The target is the acetolactate synthase small subunit from Zymomonas mobilis.

Target sequence: MDSGEVIDAHTLSVTVDNVAGILARISGMFLPEAIISKSLTVADVTKDNAISRLSIVTSGLPHVIDQMVHQLDRLPPVHRVVDLTAIGPHVERELALIKVVGVGDNRIEALRLAEVYHARVVDATIASFIFEVTGTTEKVEKFLELMGELGLVEVARTGIAAMARGRDAF

Starting binder: GEIEVKVIPLDEDGDTVLVIIYVPADDEKSLEIVLKIIKKLEKLKKEVSFTLHIERTPDRFVFHILSKDPDLAAKLGLQ

A model of the two together, with the target as the first chain:
């Protein structure tokens, strides 16, 4: 079912010089007011930390998203803005680390659940696990929901890494 | 609301940490606080490698910062 007038989630990829003020400026354009959750992930692209890539996940009407893309594209430190959701097929992955505390049946059930979700045990004590789970946001969120009943005490999420399919570099 | 900061060591040497910062989105100054934290992180990128994730929900901002500097929260003025 297409929804040309429906608010949709878009993943934007922004390549930018790592200069003073640019991340704050982009964040200030992006993080105000949220009825629906949004996120921004920043990672260095070059080993000298001169260039960063931002993955921005936001929801909005198509013309609002297009305006954001144009505004970002006009910023001098910004090399490239790509709306990965709009240009075609892409992959998105998120990694989460999840600490679960418990003993007895809950501990056994948490381990079984982790196996179902193909999560890795990356730390274990007599009464706790840290699991690593990788996948789509939907998979990670469902895993968190279920672990919430089994002693979930801490969550760390990397945010979405996203890349267009195919041979072209963006 | 109040800002909450958690610092979680992720390795046995204590060199890699996860810094989690919760900033309530309950007034107009909350965004100013978030932007100040981002500006401090920008300055630190030349000295410290980290991955930054910021989530904005209607109720709050959440930072997840994965870093090899165990003093990161103190450098941000949050400890």
């Amino acid at each position: 079912m297409d929804s040309g007038e429906v608010i949709d989630a878009h993943t934007l990829s922004v390549t930018v010089d790592n200069v003073a003020g640019i991340l704050a400026r982009i964040s200030g354009m992006f993080l105000p007011e949220a009825i629906i959750s949004k996120s921004l992930t920043v990672a260095d692209v070059t080993k000298d930390n001169a260039i960063s890539r931002l993955s921005i996940v936001t929801s909005g009407l198509p013309h609002v998203i297009d305006q954001m893309v144009h505004q970002l594209d006009r910023l001098p430190p910004v090399h490239r803005v790509v709306d990965l959701t709009a240009i075609g097929p892409h992959v998105e992955r998120e990694l989460a680390l999840i600490k679960v505390v418990g003993v007895g049946d809950n501990r056994i059930e948490a381990l079984r659940l982790a196996e179902v979700y193909h999560a890795r045990v990356v730390d274990a004590t007599i009464a706790s696990f840290i699991f690593e789970v990788t996948g789509t946001t939907e998979k990670v969120e469902k895993f968190l929901e279920l672990m919430g009943e089994l002693g979930l005490v801490e969550v760390a999420r990397t945010g979405i890494a996203a890349m267009a399919r195919g041979r072209d570099a963006f | 609301g109040e800002i909450e900061v958690k610092v979680i060591p992720l390795d046995e040497d204590g060199d890699t940490v996860l810094v989690i910062i919760y900033v309530p989105a309950d007034d107009e100054k909350s965004l100013e606080i978030v932007l100040k934290i981002i500006k401090k992180l920008e300055k630190l990128k030349k000295e410290v490698s980290f991955t930054l994730h910021i989530e904005r929900t209607p109720d709050r901002f959440v930072f997840h910062i994965l870093s090899k500097d165990p003093d990161l929260a103190a450098k941000l003025g949050l400890q």

All structures and outcomes here are computed predictions, not laboratory measurements.

## Trial 1

What do Glu42→Thr and Glu55→Gly do to the starting binder?

Result: The variant is predicted to bind more weakly, so the starting binder remains the template, the best design so far. Glu42, on the binder's helix, hydrogen-bonds to the target backbone from Gly21 to Ala24, whereas threonine only rests against target Ala20. That loss probably matters more than changing binder position 55, which hardly reaches the target.

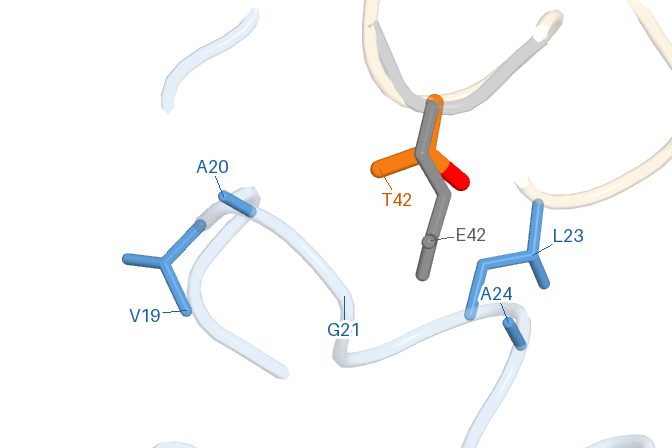
Glu42→Thr near target Ala20 and Gly21, with the old binder overlaid on the new pose (old side chain gray, new orange, target residues blue). These views use one predicted model apiece and draw its polar contacts as dashes; the text follows the consensus of the predictions, so the two can differ.

## Trial 2

How does the template fare with Leu31→Arg, Glu55→Gln and Leu66→Ile?

Result: The variant comes out behind in the prediction. Binder position 31 still meets target Pro32 and Ile66 gains target Thr158, but binder Arg56 stops packing against target Ala34 and Lys38. These contacts single out no substitution.

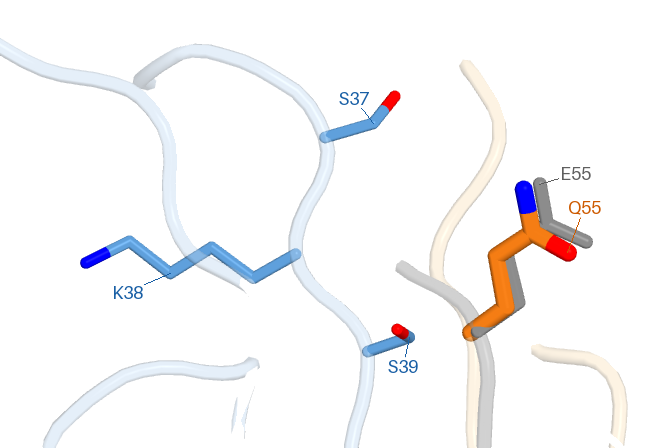
Glu55→Gln beside target Ser37, Lys38 and Ser39.

## Trial 3

What follows from Leu35→His, Glu42→Asp and Leu52→Asp?

Result: They are predicted to be very damaging, and the binder cannot be placed reliably. In the template, Leu35 covers target Ala24, Ser27 and Gly28, and Leu52 lies against target Val42. Polar replacements may suit these largely nonpolar spots poorly.

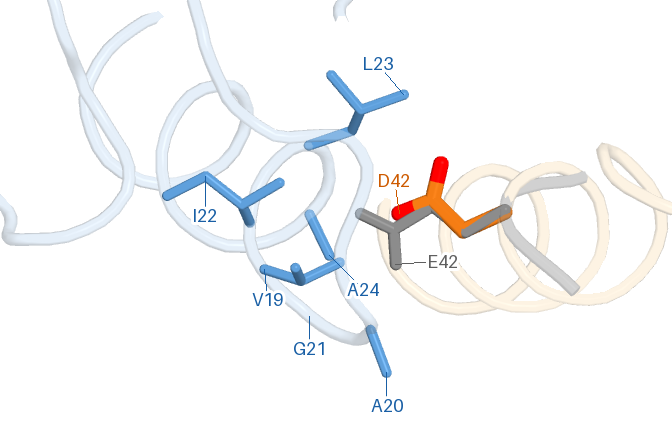
Glu42→Asp, overlaid on the earlier pose, near target Gly21 to Ala24.

## Trial 4

Do Ile8→Ala, Glu42→Leu and His64→Asn help or hurt?

Result: They are expected to hurt greatly, leaving no trustworthy arrangement to inspect. Leucine cannot reproduce Glu42's side-chain hydrogen bonds, a plausible cause, though the contacts of Ile8 with target Glu154 and His64 with target Val155 are also at stake.

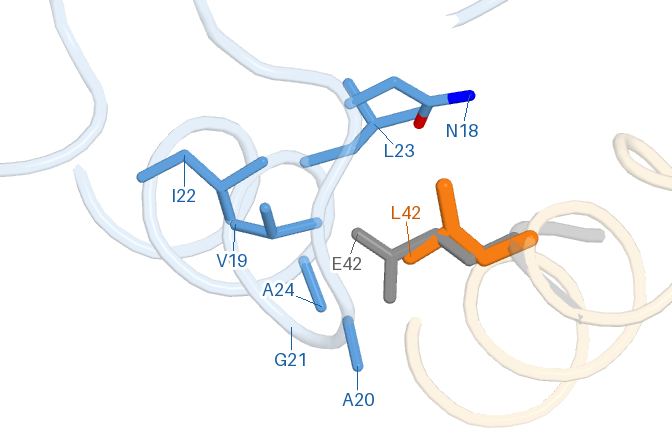
Glu42→Leu near target Gly21 to Ala24.

## Trial 5

What is the effect of Leu31→Ala with Pro58→Gln?

Result: Predicted binding weakens. Binder Leu31 touches target Pro32, and Pro58, in a binder loop, touches target Ile35. Neither replacement holds a steady contact, suggesting that these nonpolar pairings contribute in this template.

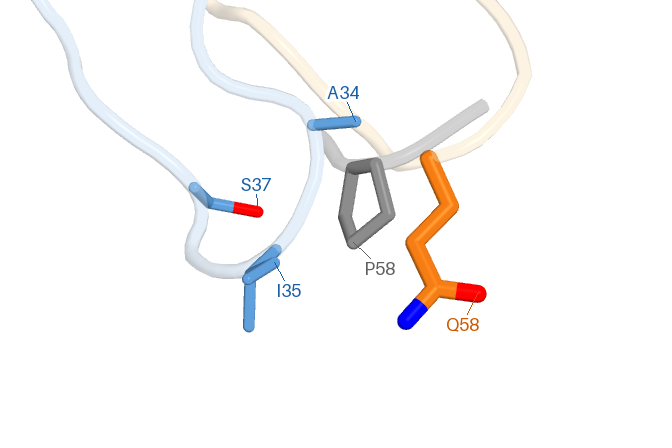
Pro58→Gln near target Ala34, Ile35 and Ser37.

## Trial 6

How do Leu18→Ser, Ile38→Val and His64→Tyr affect the design?

Result: It is predicted to bind more tightly and becomes the template. Ser18, on the binder's second strand, takes over His64's hydrogen bond to the backbone of target Val155, while Tyr64 lies against target Val155 and Arg157. Val38 keeps touching target Leu23 and Ala24. The new division of bonding and packing may explain the gain, though no substitution is isolated.

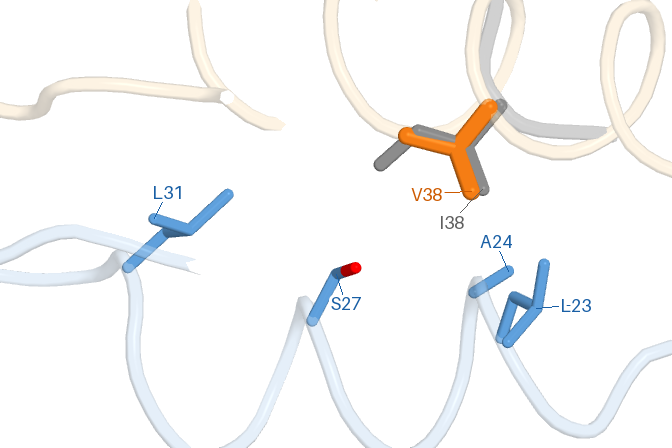
Ile38→Val beside target Leu23 and Ala24.

## Trial 7

What happens when Val38→Ile accompanies Glu42→Asp?

Result: The pair is expected to hurt. Ile38 adds contact with target Ser27 and Asp42 still bonds to the target backbone, while binder Lys39 loses target Ala24. The contacts do not clearly explain the decline.

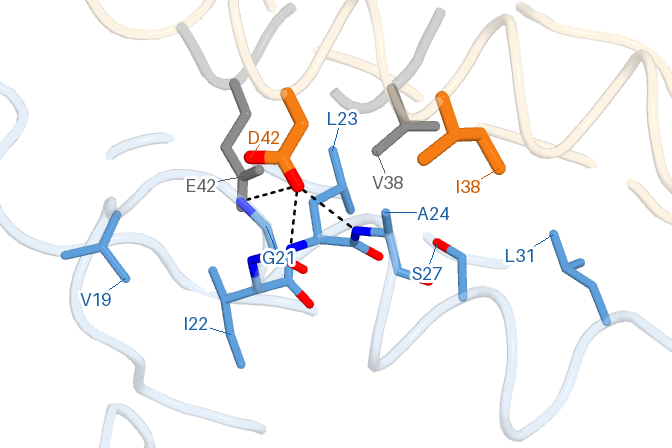
Glu42→Asp and Val38→Ile near target Gly21, Leu23, Ala24 and Ser27.

## Trial 8

What do the loop substitutions Lys46→Pro and Asp71→Glu do?

Result: They come out ahead in the prediction and are carried forward. Neither original residue steadily contacts the target, nor does Glu71, and Pro46 only grazes target Asn49. Proline might stiffen its loop, but the contacts offer no explanation.

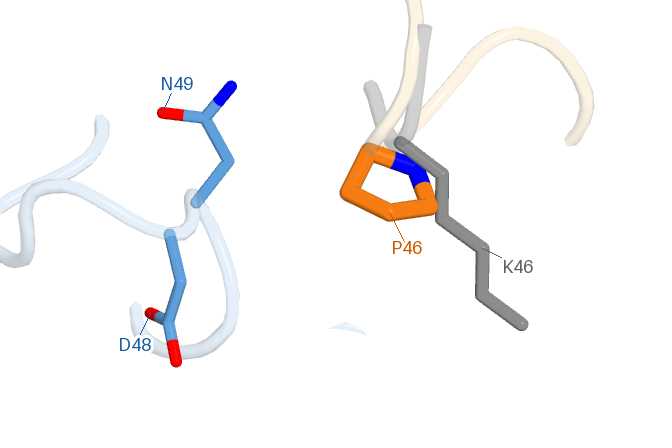
Lys46→Pro near target Asp48 and Asn49.

## Trial 9

How does the template respond to Ser18→Asp and Tyr64→Glu?

Result: The variant is predicted to bind much more weakly. Asp18 loses serine's hydrogen bond to target Val155, and Glu64 gives up tyrosine's packing there, though it still meets target Arg157. Charged side chains probably suit this partly nonpolar patch poorly.

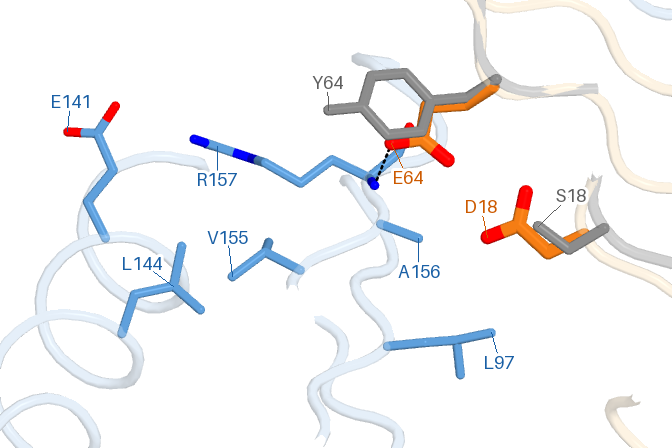
Tyr64→Glu and Ser18→Asp near target Val155, Ala156 and Arg157.

## Trial 10

What comes of combining Leu31→Arg, Glu55→Gln and Arg56→Phe?

Result: The set is predicted to be advantageous and joins the template. On the binder's third strand, Gln55 removes a negative charge beside target Glu141 and hydrogen-bonds to target Arg157 and the Lys38 backbone. Phe56 keeps the strand pairing while covering target Leu31 and Ser37 to Ser39. Binder Arg31 takes over Arg56's bond to the backbone of target Leu31. Arg31 and Gln55 also appear in trial 2, which points toward Phe56, although the templates differ.

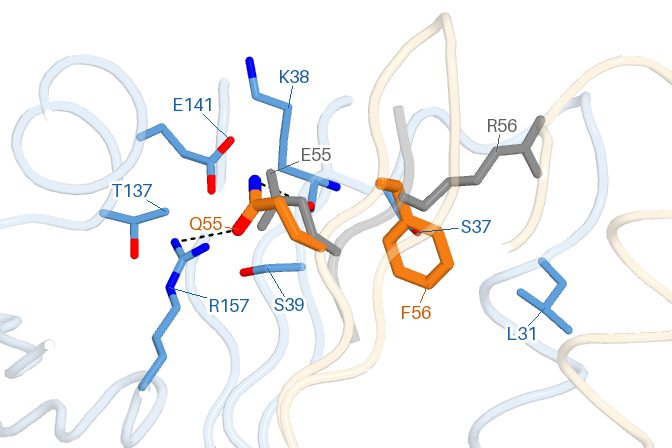
Arg56→Phe and Glu55→Gln among target Leu31, Lys38, Glu141 and Arg157.

## Trial 11

Where do Glu42→Tyr and Phe56→Leu leave the design?

Result: It falls far behind in the prediction. Tyr42 bonds to the target backbone at Val19 instead of Gly21 to Ala24. Leu56 keeps the backbone pairing with target Lys38 but loses the ring's packing. Either change could be responsible.

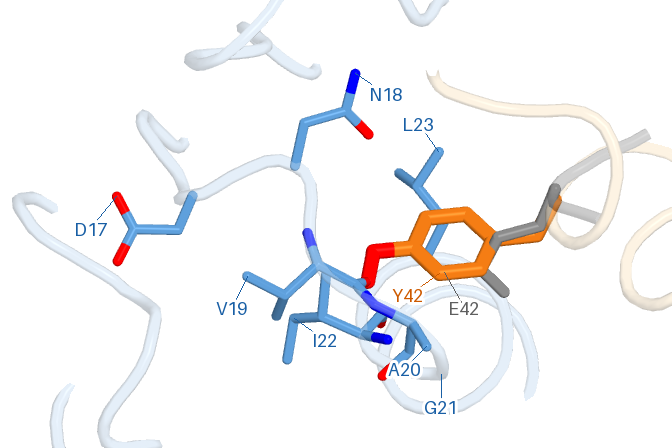
Glu42→Tyr beside target Val19 to Leu23.

## Trial 12

What is expected from Gln55→Glu, Phe56→Lys and Tyr64→His?

Result: They are predicted to be highly damaging. Glu55 forms a salt bridge with target Arg157, but Lys56 lacks phenylalanine's packing and His64 lacks tyrosine's contact with that arginine. The new charge pair apparently cannot offset these losses.

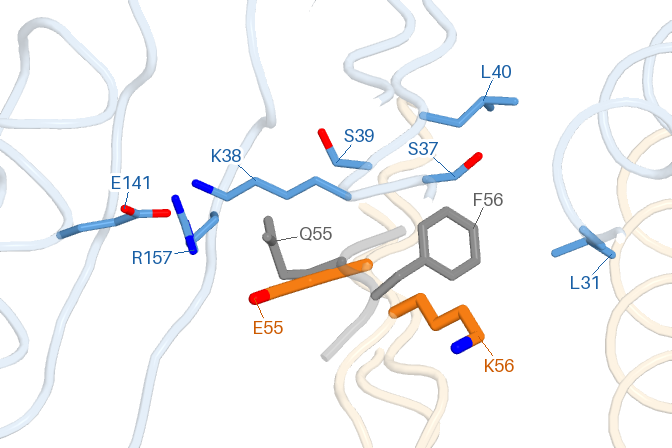
Gln55→Glu and Phe56→Lys near target Lys38, Glu141 and Arg157.

## Trial 13

How do Phe50→Trp and Gln55→Phe fare?

Result: They are expected to hurt badly. Trp50 gains contact with target Leu23, but Phe55 merely leans on target Arg157, without glutamine's hydrogen bonds. Binder Ser18 also loses its bond to target Val155. Added bulk seems a poor exchange for these polar contacts.

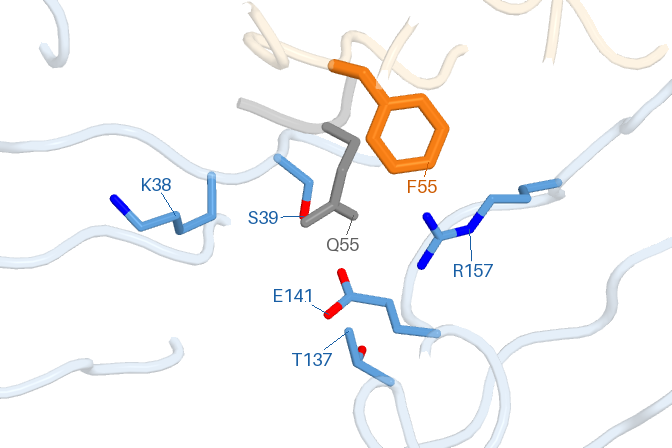
Gln55→Phe near target Lys38, Glu141 and Arg157.

## Trial 14

What changes with Glu42→Ser and Arg60→Glu?

Result: Tighter binding is predicted, and both enter the template. Ser42 retains hydrogen bonds to the target backbone at Gly21, Leu23 and Ala24, and adds a backbone-to-backbone bond with that glycine. Its small size may allow a closer approach. Binder position 60 has no steady target contact either way, but an indirect contribution remains possible.

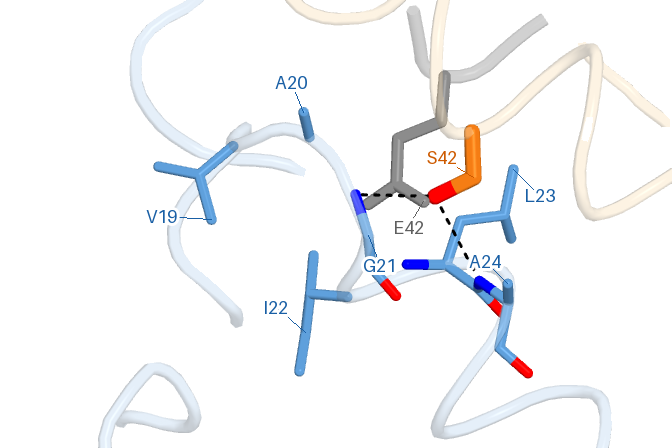
Glu42→Ser beside target Gly21 to Ala24.

## Trial 15

What do Ile8→Ser, Ser18→Ala and Leu35→Gln do together?

Result: They are predicted to be tolerated, with little change, and the template stays. Ser8 loses packing against target Val155 and Ala18 loses the hydrogen bond there, while Gln35 gains bonds to target Ser27 and the Ala24 backbone. Gains and losses may cancel.

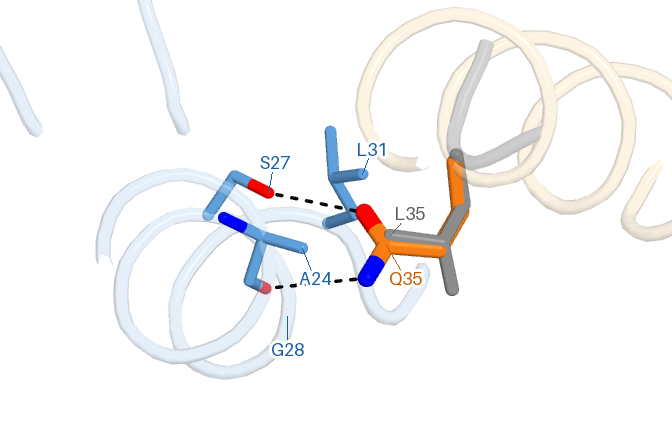
Leu35→Gln near target Ala24, Ser27 and Leu31.

## Trial 16

How does a variant with Leu52→Tyr and Leu66→Phe compare?

Result: It is predicted to bind far more weakly. Tyr52 adds a hydrogen bond to target Ser27 and Phe66 reaches target Thr158, but binder Ser18 and Ser42 lose their bonds to target Val155 and Ala24, respectively. The larger rings may push other parts of the interface out of position.

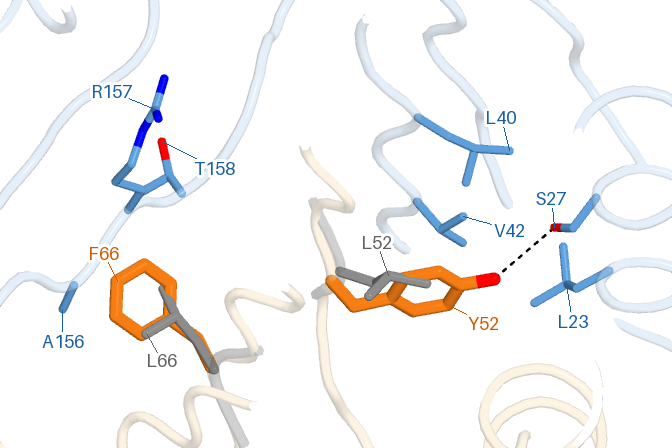
Leu52→Tyr and Leu66→Phe near target Ser27, Val42 and Thr158.

## The design and its target

The best design carries the substitutions of trials 6, 8, 10 and 14 and is predicted to bind far more tightly than the starting binder.

Final binder: GEIEVKVIPLDEDGDTVSVIIYVPADDEKSREIVLKIVKKLSKLKPEVSFTLHIQFTPDEFVFYILSKDPELAAKLGLQ

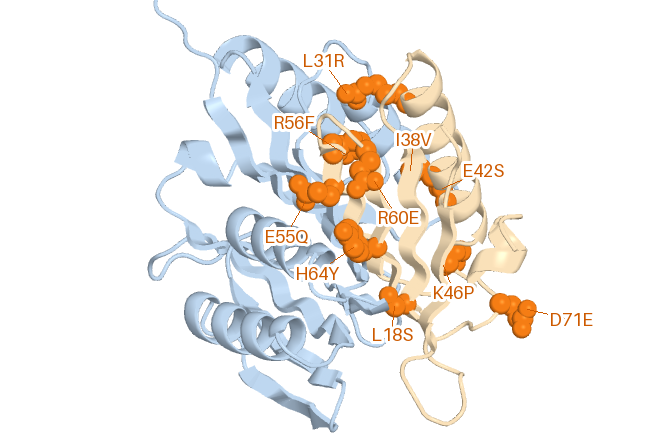
The final complex, with the target pale blue, the binder pale orange and side chains that differ from the start as orange spheres.

The predictions favor a binder strand whose positions 52, 54 and 56 pair with the target backbone at Val42, Leu40 and Lys38. Along it, they favor leucine at 52, a neutral hydrogen-bonding glutamine at 55 near target Glu141 and Arg157, and phenylalanine at 56. On the binder's helix, small, polar Ser42 suits the target backbone around Gly21 to Ala24, with nonpolar Val38 alongside. Against target Val155 to Arg157, binder Ser18 supplies a hydrogen bond and Tyr64 aromatic packing.

The predictions disfavor sets containing leucine or tyrosine at binder position 42, acidic residues at 18, 52 or 64, rings at 52, 55 or 66, or leucine or lysine in place of Phe56. Because every trial changes several residues, each single-position preference remains an inference.